User: What chemical problem does the esterase TesA from Acidobacteriota pose for this 93-residue minibinder?

Target: MLHRTAGALALLTSLVSTAACGADALPTAPSTSRASSPIVAVLGDSLSVSPSREASFPAVLQRRLEAEGLKWRVVNAGRYGDTTAQGLARLDDVLRERPAVLILALGANDGLNGVPVAIVRRQLDEIIRTSRSHGARVLLCGMETPPFHGWDYSLAFHAIYPDLAAFYDLPLVPFLLAGVFGDFDLNQPDMIHPNAAGAQRIADTVWPFLEPMVRVESLTAAR

Starting binder: DEDEDDPNETPEERAKRKEKARVKAFLKRLVARAVENIAKKYEDDEEELKKLIKEARDDVAELKKDKENSGIAAAWLTFLEKALELVRRRRRQ

Modelled complex:
């Protein structure tokens, strides 16, 4: 018997997979300027593909880049439900695109499932190291978890993100869901996954950290 | 009292203790906001809230039986249960 929560998750994952790969994706001759644009890749989970890939925060960032006259392409490598282990397992495919910037937005599902903090830290550390060895600059997105696994767990989970950012000298979005968490106006009815307005707010949270990274590439090239 | 710095702490230990307290307060506010919003939405419809709780419990149990990730469903169930407690407490006052 499919339960509402489990059924909704399975249905959303299936619809996103099927619709995104449909016959509508048919660029036989993409523009050379677009094909040669530097890439921002988003390695994320449900938060980066909700409410749909078209309305998700990576899509909002793409439109913001265009509005600012910044010729970058955003590749949304988010997968519904991914843990850090699942993101690491597909990292080589993401890095094959040679992104200049990788937005790392994983860990929320690990925290909800109580994955030991040492494991989550090790997975994120490997993602960061591997991405940098392929030439990507990493923007780390902070995650939080409710304390139903205990306060010690939630505090240790929180610390993963500033610790890694300090160790690798990374820009850090302090909390990806700032201003979104717990707000009916910004989430779907499950209060877990953002709606379109929530995705806009997430993009607004990310943008101040992303913008200097994409402008630094232009400045470095001019020198 | 409890707000005073421990004179036996190093400066580094004191900074970590204060940061943990700040993060804990922050997380408490996040949970309370979510619970309050659910309680407000269902303050006049306790039966619908109870139905959602039953559905969330069944989802958690089924995911665990199938050895699947149940963290999202468990978080939702926790918020719903706390919201029901709050709705009931407010009705009695």
């Amino acid at each position: 018997m499919l339960h509402r929560t489990a059924g909704a998750l399975a249905l959303l994952t299936s619809l996103v997979s099927t619709a995104a790969c449909g016959a509508d994706a048919l660029p036989t001759a993409p523009s050379t300027s677009r094909a040669s644009s530097p890439i921002v890749a988003v390695l994320g989970d449900s938060l980066s593909v909700s409410p749909s890939r078209e309305a998700s925060f990576p899509a909002v960032l793409q439109r913001r880049l265009e509005a600012e006259g910044l010729k970058w392409r955003v590749v949304n490598a988010g997968r519904y439900g991914d843990t850090t282990a699942q993101g690491l397992a597909r990292l080589d495919d993401v890095l094959r695109e040679r992104p200049a910037v990788l937005i790392l937005a994983l860990g929320a599902n690990d925290g909800l499932n109580g994955v030991p903090v040492a494991i989550v830290r090790r997975q994120l550390d490997e993602i960061i190291r591997t991405s940098r060895s392929h030439g990507a600059r990493v923007l780390l997105c902070g995650m939080e978890t409710p304390p139903f696994h205990g306060w010690d767990y939630s505090l240790a989970f929180h610390a993963i993100y500033p610790d890694l950012a300090a160790f690798y000298d990374l820009p850090l979005v302090p909390f990806l869901l700032a201003g979104v968490f717990g707000d009916f106006d910004l989430n779907q009815p499950d209060m877990i996954h953002p709606n379109a307005a929530g995705a806009q707010r997430i993009a607004d949270t990310v943008w101040p950290f992303l913008e200097p990274m994409v402008r630094v590439e232009s400045l470095t090239a001019a020198r | 009292d409890e707000d005073e710095d421990d004179p036996n702490e190093t400066p580094e230990e004191r900074a970590k203790r204060k940061e943990k307290a700040r993060v804990k307060a922050f997380l408490k506010r996040l949970v309370a906001r979510a619970v309050e919003n659910i309680a407000k939405k269902y303050e006049d419809d306790e039966e619908e809230l109870k139905k959602l709780i039953k559905e969330a419990r069944d989802d958690v149990a089924e995911l665990k039986k199938d050895k699947e990730n149940s963290g999202i469903a468990a978080a939702w169930l926790t918020f719903l249960e706390k919201a029901l407690e709050l709705v009931r407490r407010r009705r009695r006052q």

Advisor: The site mixes aromatic and aliphatic side chains with acids, amides and histidines, many on loops. A binder has to cover the greasy patches without leaving the polar groups stranded. The starting design does so mainly with helices 1 and 3. All structures and outcomes here are computed, and none has been measured.

User: Binder E62, in helix 2, has no stable contact with the target. What does E62Q do?

Advisor: Predicted affinity is essentially unchanged. Q62 makes no lasting contact either. Elsewhere, binder W76 reaches target I192, and binder R33 loses its salt bridge to target D183. The starting design stays.

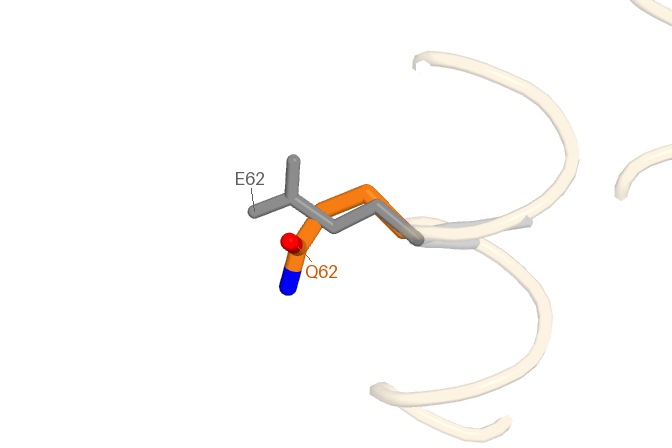
E62Q, with the old side chain gray and the new one orange; target residues, blue in these close-ups, are too distant to appear. Throughout, dashed lines are the polar contacts of just the one model drawn; the text follows the consensus of the predictions, so the two can differ.

User: A75, in helix 3, rests against target F148. How does A75S fare?

Advisor: It is predicted to be tolerated, with no gain. Serine, nearly as small, still meets F148, although the pose shifts and the binder loses its R33 salt bridge and the contact from N37 to target F184. Alanine is kept.

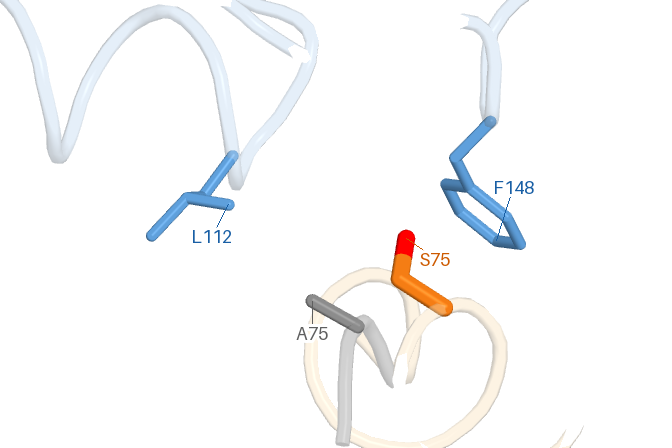
A75S beside target L112 and F148.

User: And D59E, where the helix 2 aspartate touches target T5?

Advisor: This mutant ranks level with the start and is set aside. The longer acid touches target R4 instead, apparently an even trade.

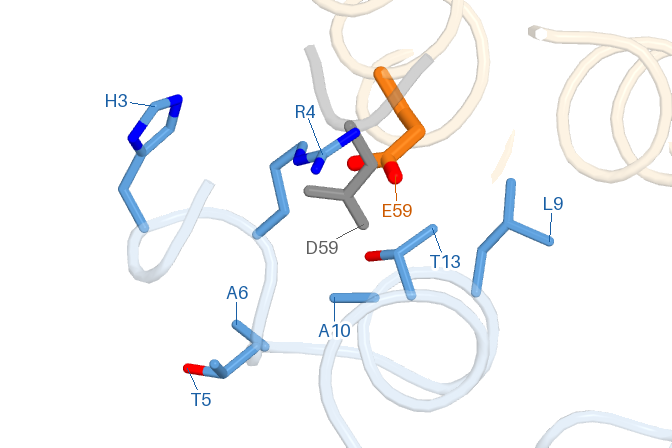
D59E near target R4, T5 and their neighbors.

User: R33, in helix 1, forms that salt bridge with target D183. What about R33Y?

Advisor: R33Y is predicted to improve binding, and becomes the best design so far. Tyrosine lies against target G182 and D183 and hydrogen-bonds to D183, while binder N69 loses a hydrogen bond to target N113. A rigid ring that covers the loop and retains a polar link probably offers more than a flexible, exposed ion pair.

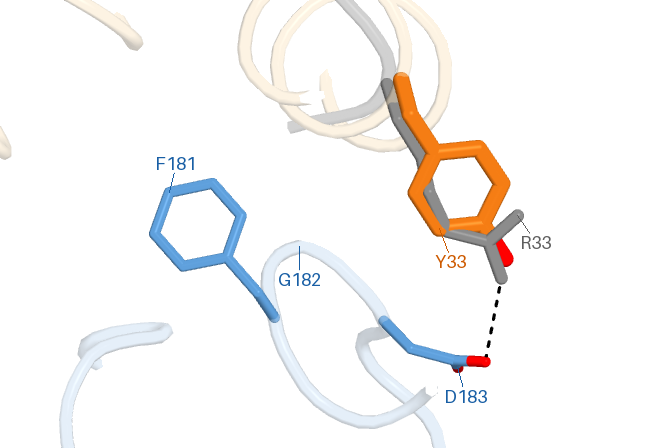
R33Y with target F181, G182 and D183.

User: Next door, A34 only grazes target F181, G182 and M191. What happens with A34I?

Advisor: Predicted affinity is lower than for the R33Y design, so alanine stays. Isoleucine does make fuller contact with G182 and M191, which alone would not explain the loss. Its branched side chain may crowd the loop.

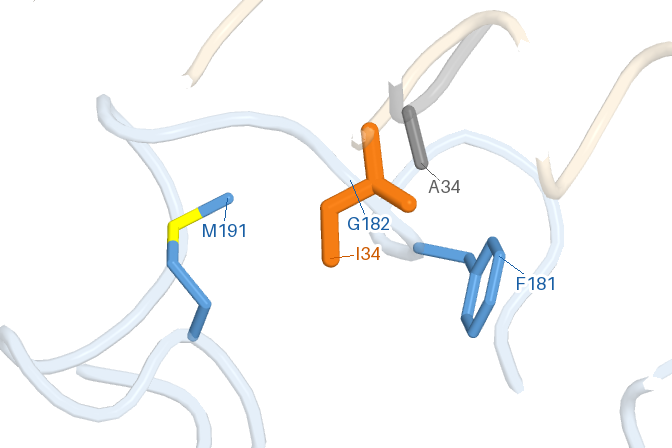
A34I facing target F181, G182 and M191.

User: A74, in helix 3, has no regular partner on the target. Does A74M change anything?

Advisor: The ranking hardly moves, and the substitution is dropped. Methionine finds no partner either, and binder W76 loses touch with target D190.

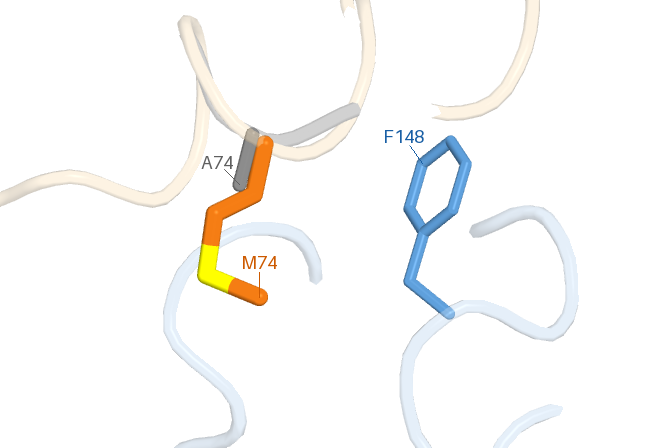
A74M near target F148.

User: F26, in helix 1, lies against target E144 and F175. How about F26R?

Advisor: It is predicted to be tolerated, without displacing the best design so far. Arginine gives up F175 but forms a salt bridge with E144, so charge pairing seems to compensate for the lost aromatic contact.

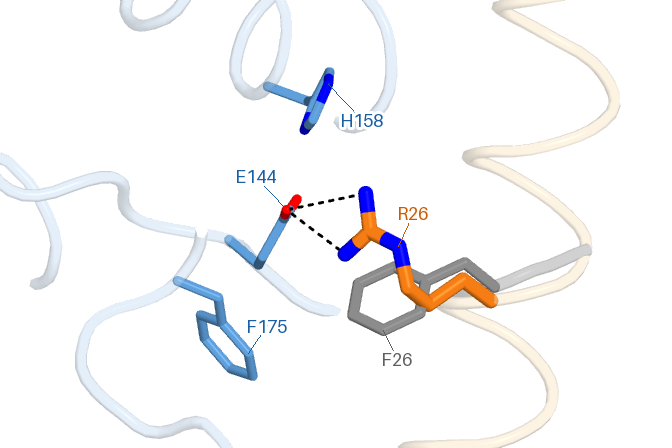
F26R among target E144, H158 and F175.

User: I72, in helix 3, sits against target L112 and I192. What does I72E do?

Advisor: This substitution is predicted to be advantageous, making R33Y+I72E the best design so far. Glutamate keeps both contacts and adds a hydrogen bond to target H193, and the backbone of binder S70 now bonds to target N113. The likely reason is that its methylenes suit the hydrophobic pair while its polar tip reaches a partner that isoleucine cannot use.

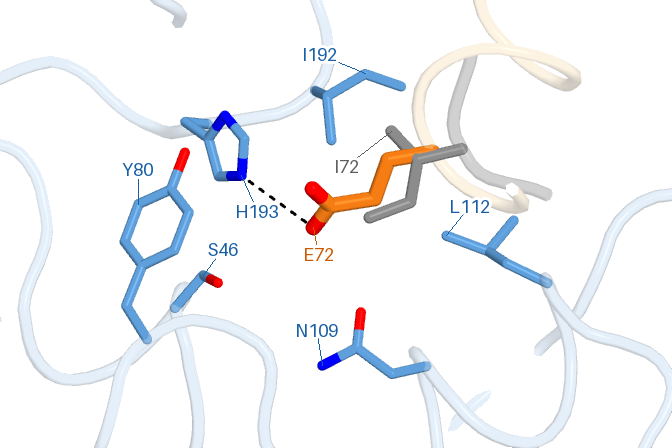
I72E with target S46, Y80, N109, L112, I192 and H193.

User: E2, in the binder's N-terminal loop, makes no persistent target contact. And E2D?

Advisor: Predicted binding stays about the same, so E2 remains. Aspartate is equally unengaged. The S70 bond to target N113 disappears, with no evident connection to this substitution.

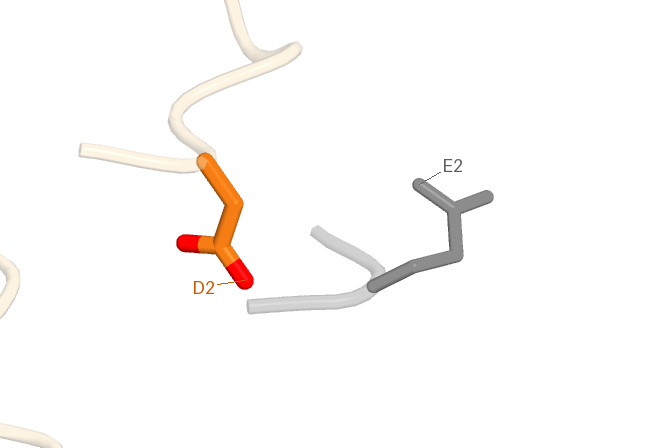
E2D, with no target residue close enough to draw.

User: Binder E72 touches target L112 and I192 and hydrogen-bonds to H193. What comes of E72Y?

Advisor: It is predicted to impair binding, and glutamate is retained. Tyrosine touches L112, I192 and also target F148, but the H193 bond is gone. The pose shifts, breaking the backbone bonds from binder S70 and G71 to target N113 and parting binder W76 from target D190. The ring is probably too bulky to place its polar group where glutamate does.

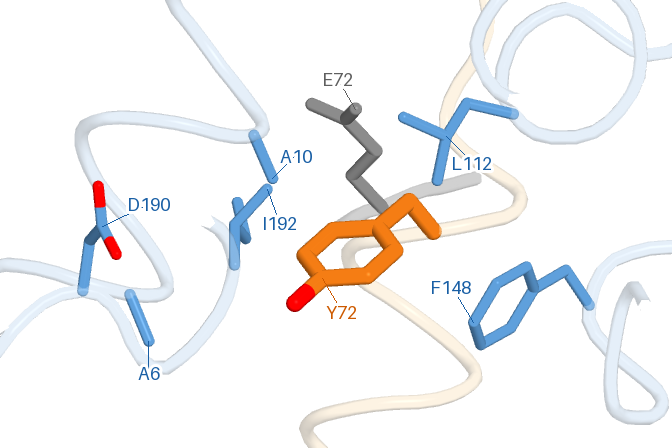
E72Y near target L112, F148, D190 and I192.

User: K20, in helix 1, just brushes target L155. How does K20R compare?

Advisor: It ranks alongside the best design so far and is not adopted. Arginine settles against L155 and forms a salt bridge with target D152. At the edge of the interface, water may compete away the benefit.

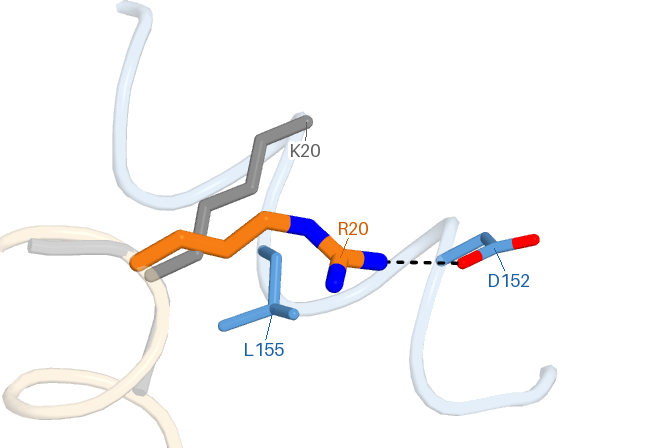
K20R with target D152 and L155.

User: W76, in helix 3, contacts target D190 and M191. What about W76Y?

Advisor: The smaller ring is predicted to be tolerated, though no better. It keeps D190 and loses M191, suggesting that tryptophan's full reach is not essential. W76 stays.

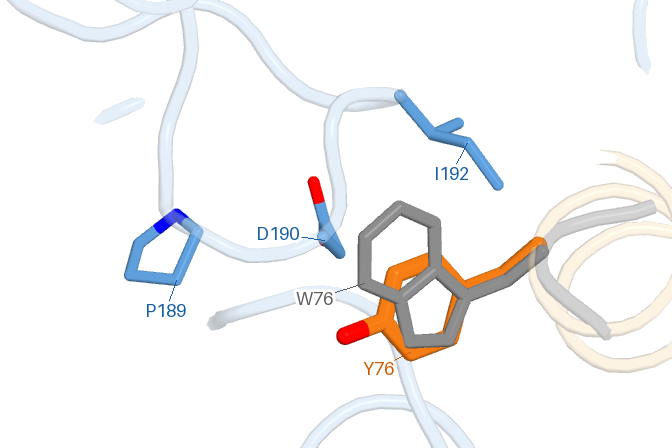
W76Y near target P189, D190 and I192.

User: V23, in helix 1, nestles against target L155 and H158. And V23W?

Advisor: This mutant ranks lower, so valine stays. Tryptophan touches and hydrogen-bonds to H158 but loses L155. Binder K20 picks up L155, and binder W76 meets target F184. The new contacts do not account for the decline; perhaps the large ring fits less snugly than valine.

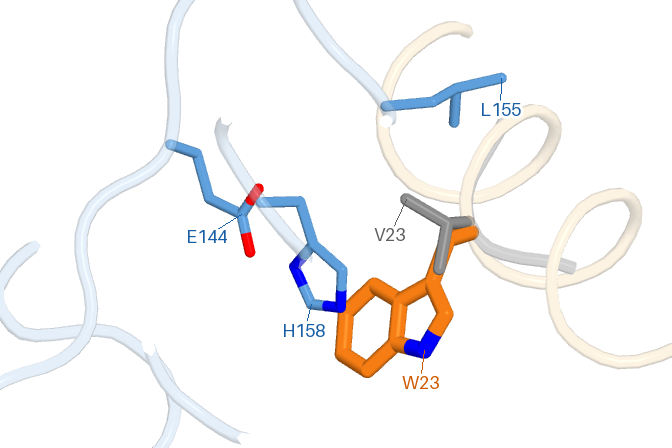
V23W with target E144, L155 and H158.

User: I38, also in helix 1, touches target F184 and M191. What does I38L do?

Advisor: Predicted affinity is similar, and isoleucine is kept. Leucine holds F184 but not M191, and binder F79 slips off target P146. Either aliphatic shape seems adequate beside F184.

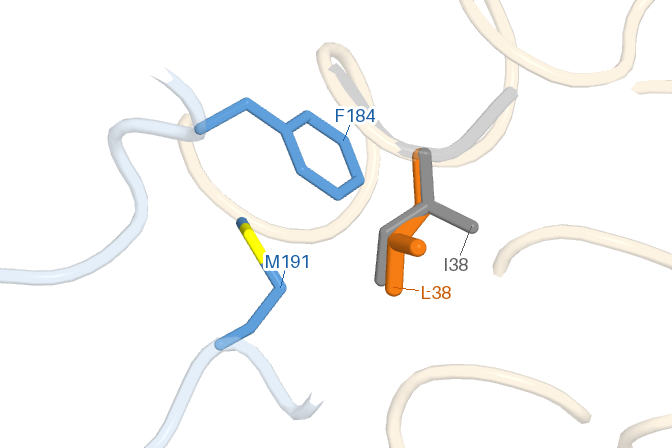
I38L against target F184 and M191.

User: Binder E72 still lies against target L112 and I192 and bonds to H193. How does E72Q fare?

Advisor: It is predicted to be neutral, so E72 stays. Glutamine preserves those contacts and adds a hydrogen bond to target N109, while the S70 bond to target N113 is lost. This suggests that a slender side chain bonding to H193 matters more than negative charge.

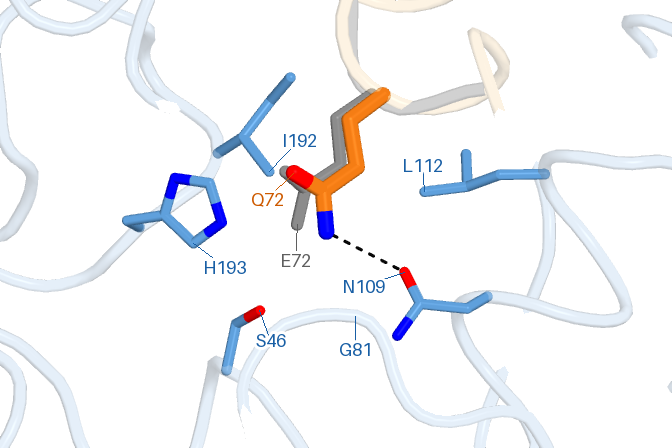
E72Q with target S46, G81, N109, L112, I192 and H193.

User: Which design comes out best overall?

Advisor: R33Y+I72E ranks far higher than the start, and its interface is predicted with confidence.

Final binder: DEDEDDPNETPEERAKRKEKARVKAFLKRLVAYAVENIAKKYEDDEEELKKLIKEARDDVAELKKDKENSGEAAAWLTFLEKALELVRRRRRQ

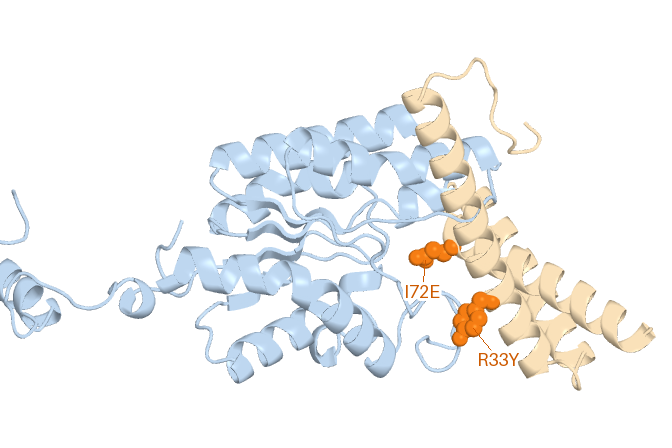
The final complex, with the target pale blue, the binder pale orange and the substituted side chains as orange spheres.

User: So what does this target want from a binder?

Advisor: The predictions favor a largely hydrophobic face with well-placed hydrogen bonds. On helix 1, V23, L27 and L30 cover target L155, W151, F175 and F181, while I38 and K41 meet target F184. On helix 3, A75, T78 and F79 gather around target F148. Several of these were never varied, so their roles rest on the modelled structure alone.

The gains come from binder positions 33 and 72. The first favors tyrosine, covering target G182 and bonding to D183. The second favors glutamate or glutamine, passing target L112 and I192 to reach H193, while the nearby binder backbone bonds to target N113. Position 26 accepts phenylalanine or arginine, 38 isoleucine or leucine, 75 alanine or serine, and 76 tryptophan or tyrosine.

The predictions disfavor added bulk in the form of tryptophan at 23, isoleucine at 34 or tyrosine at 72, and show little return from new peripheral salt bridges or from substitutions that do not reach the target.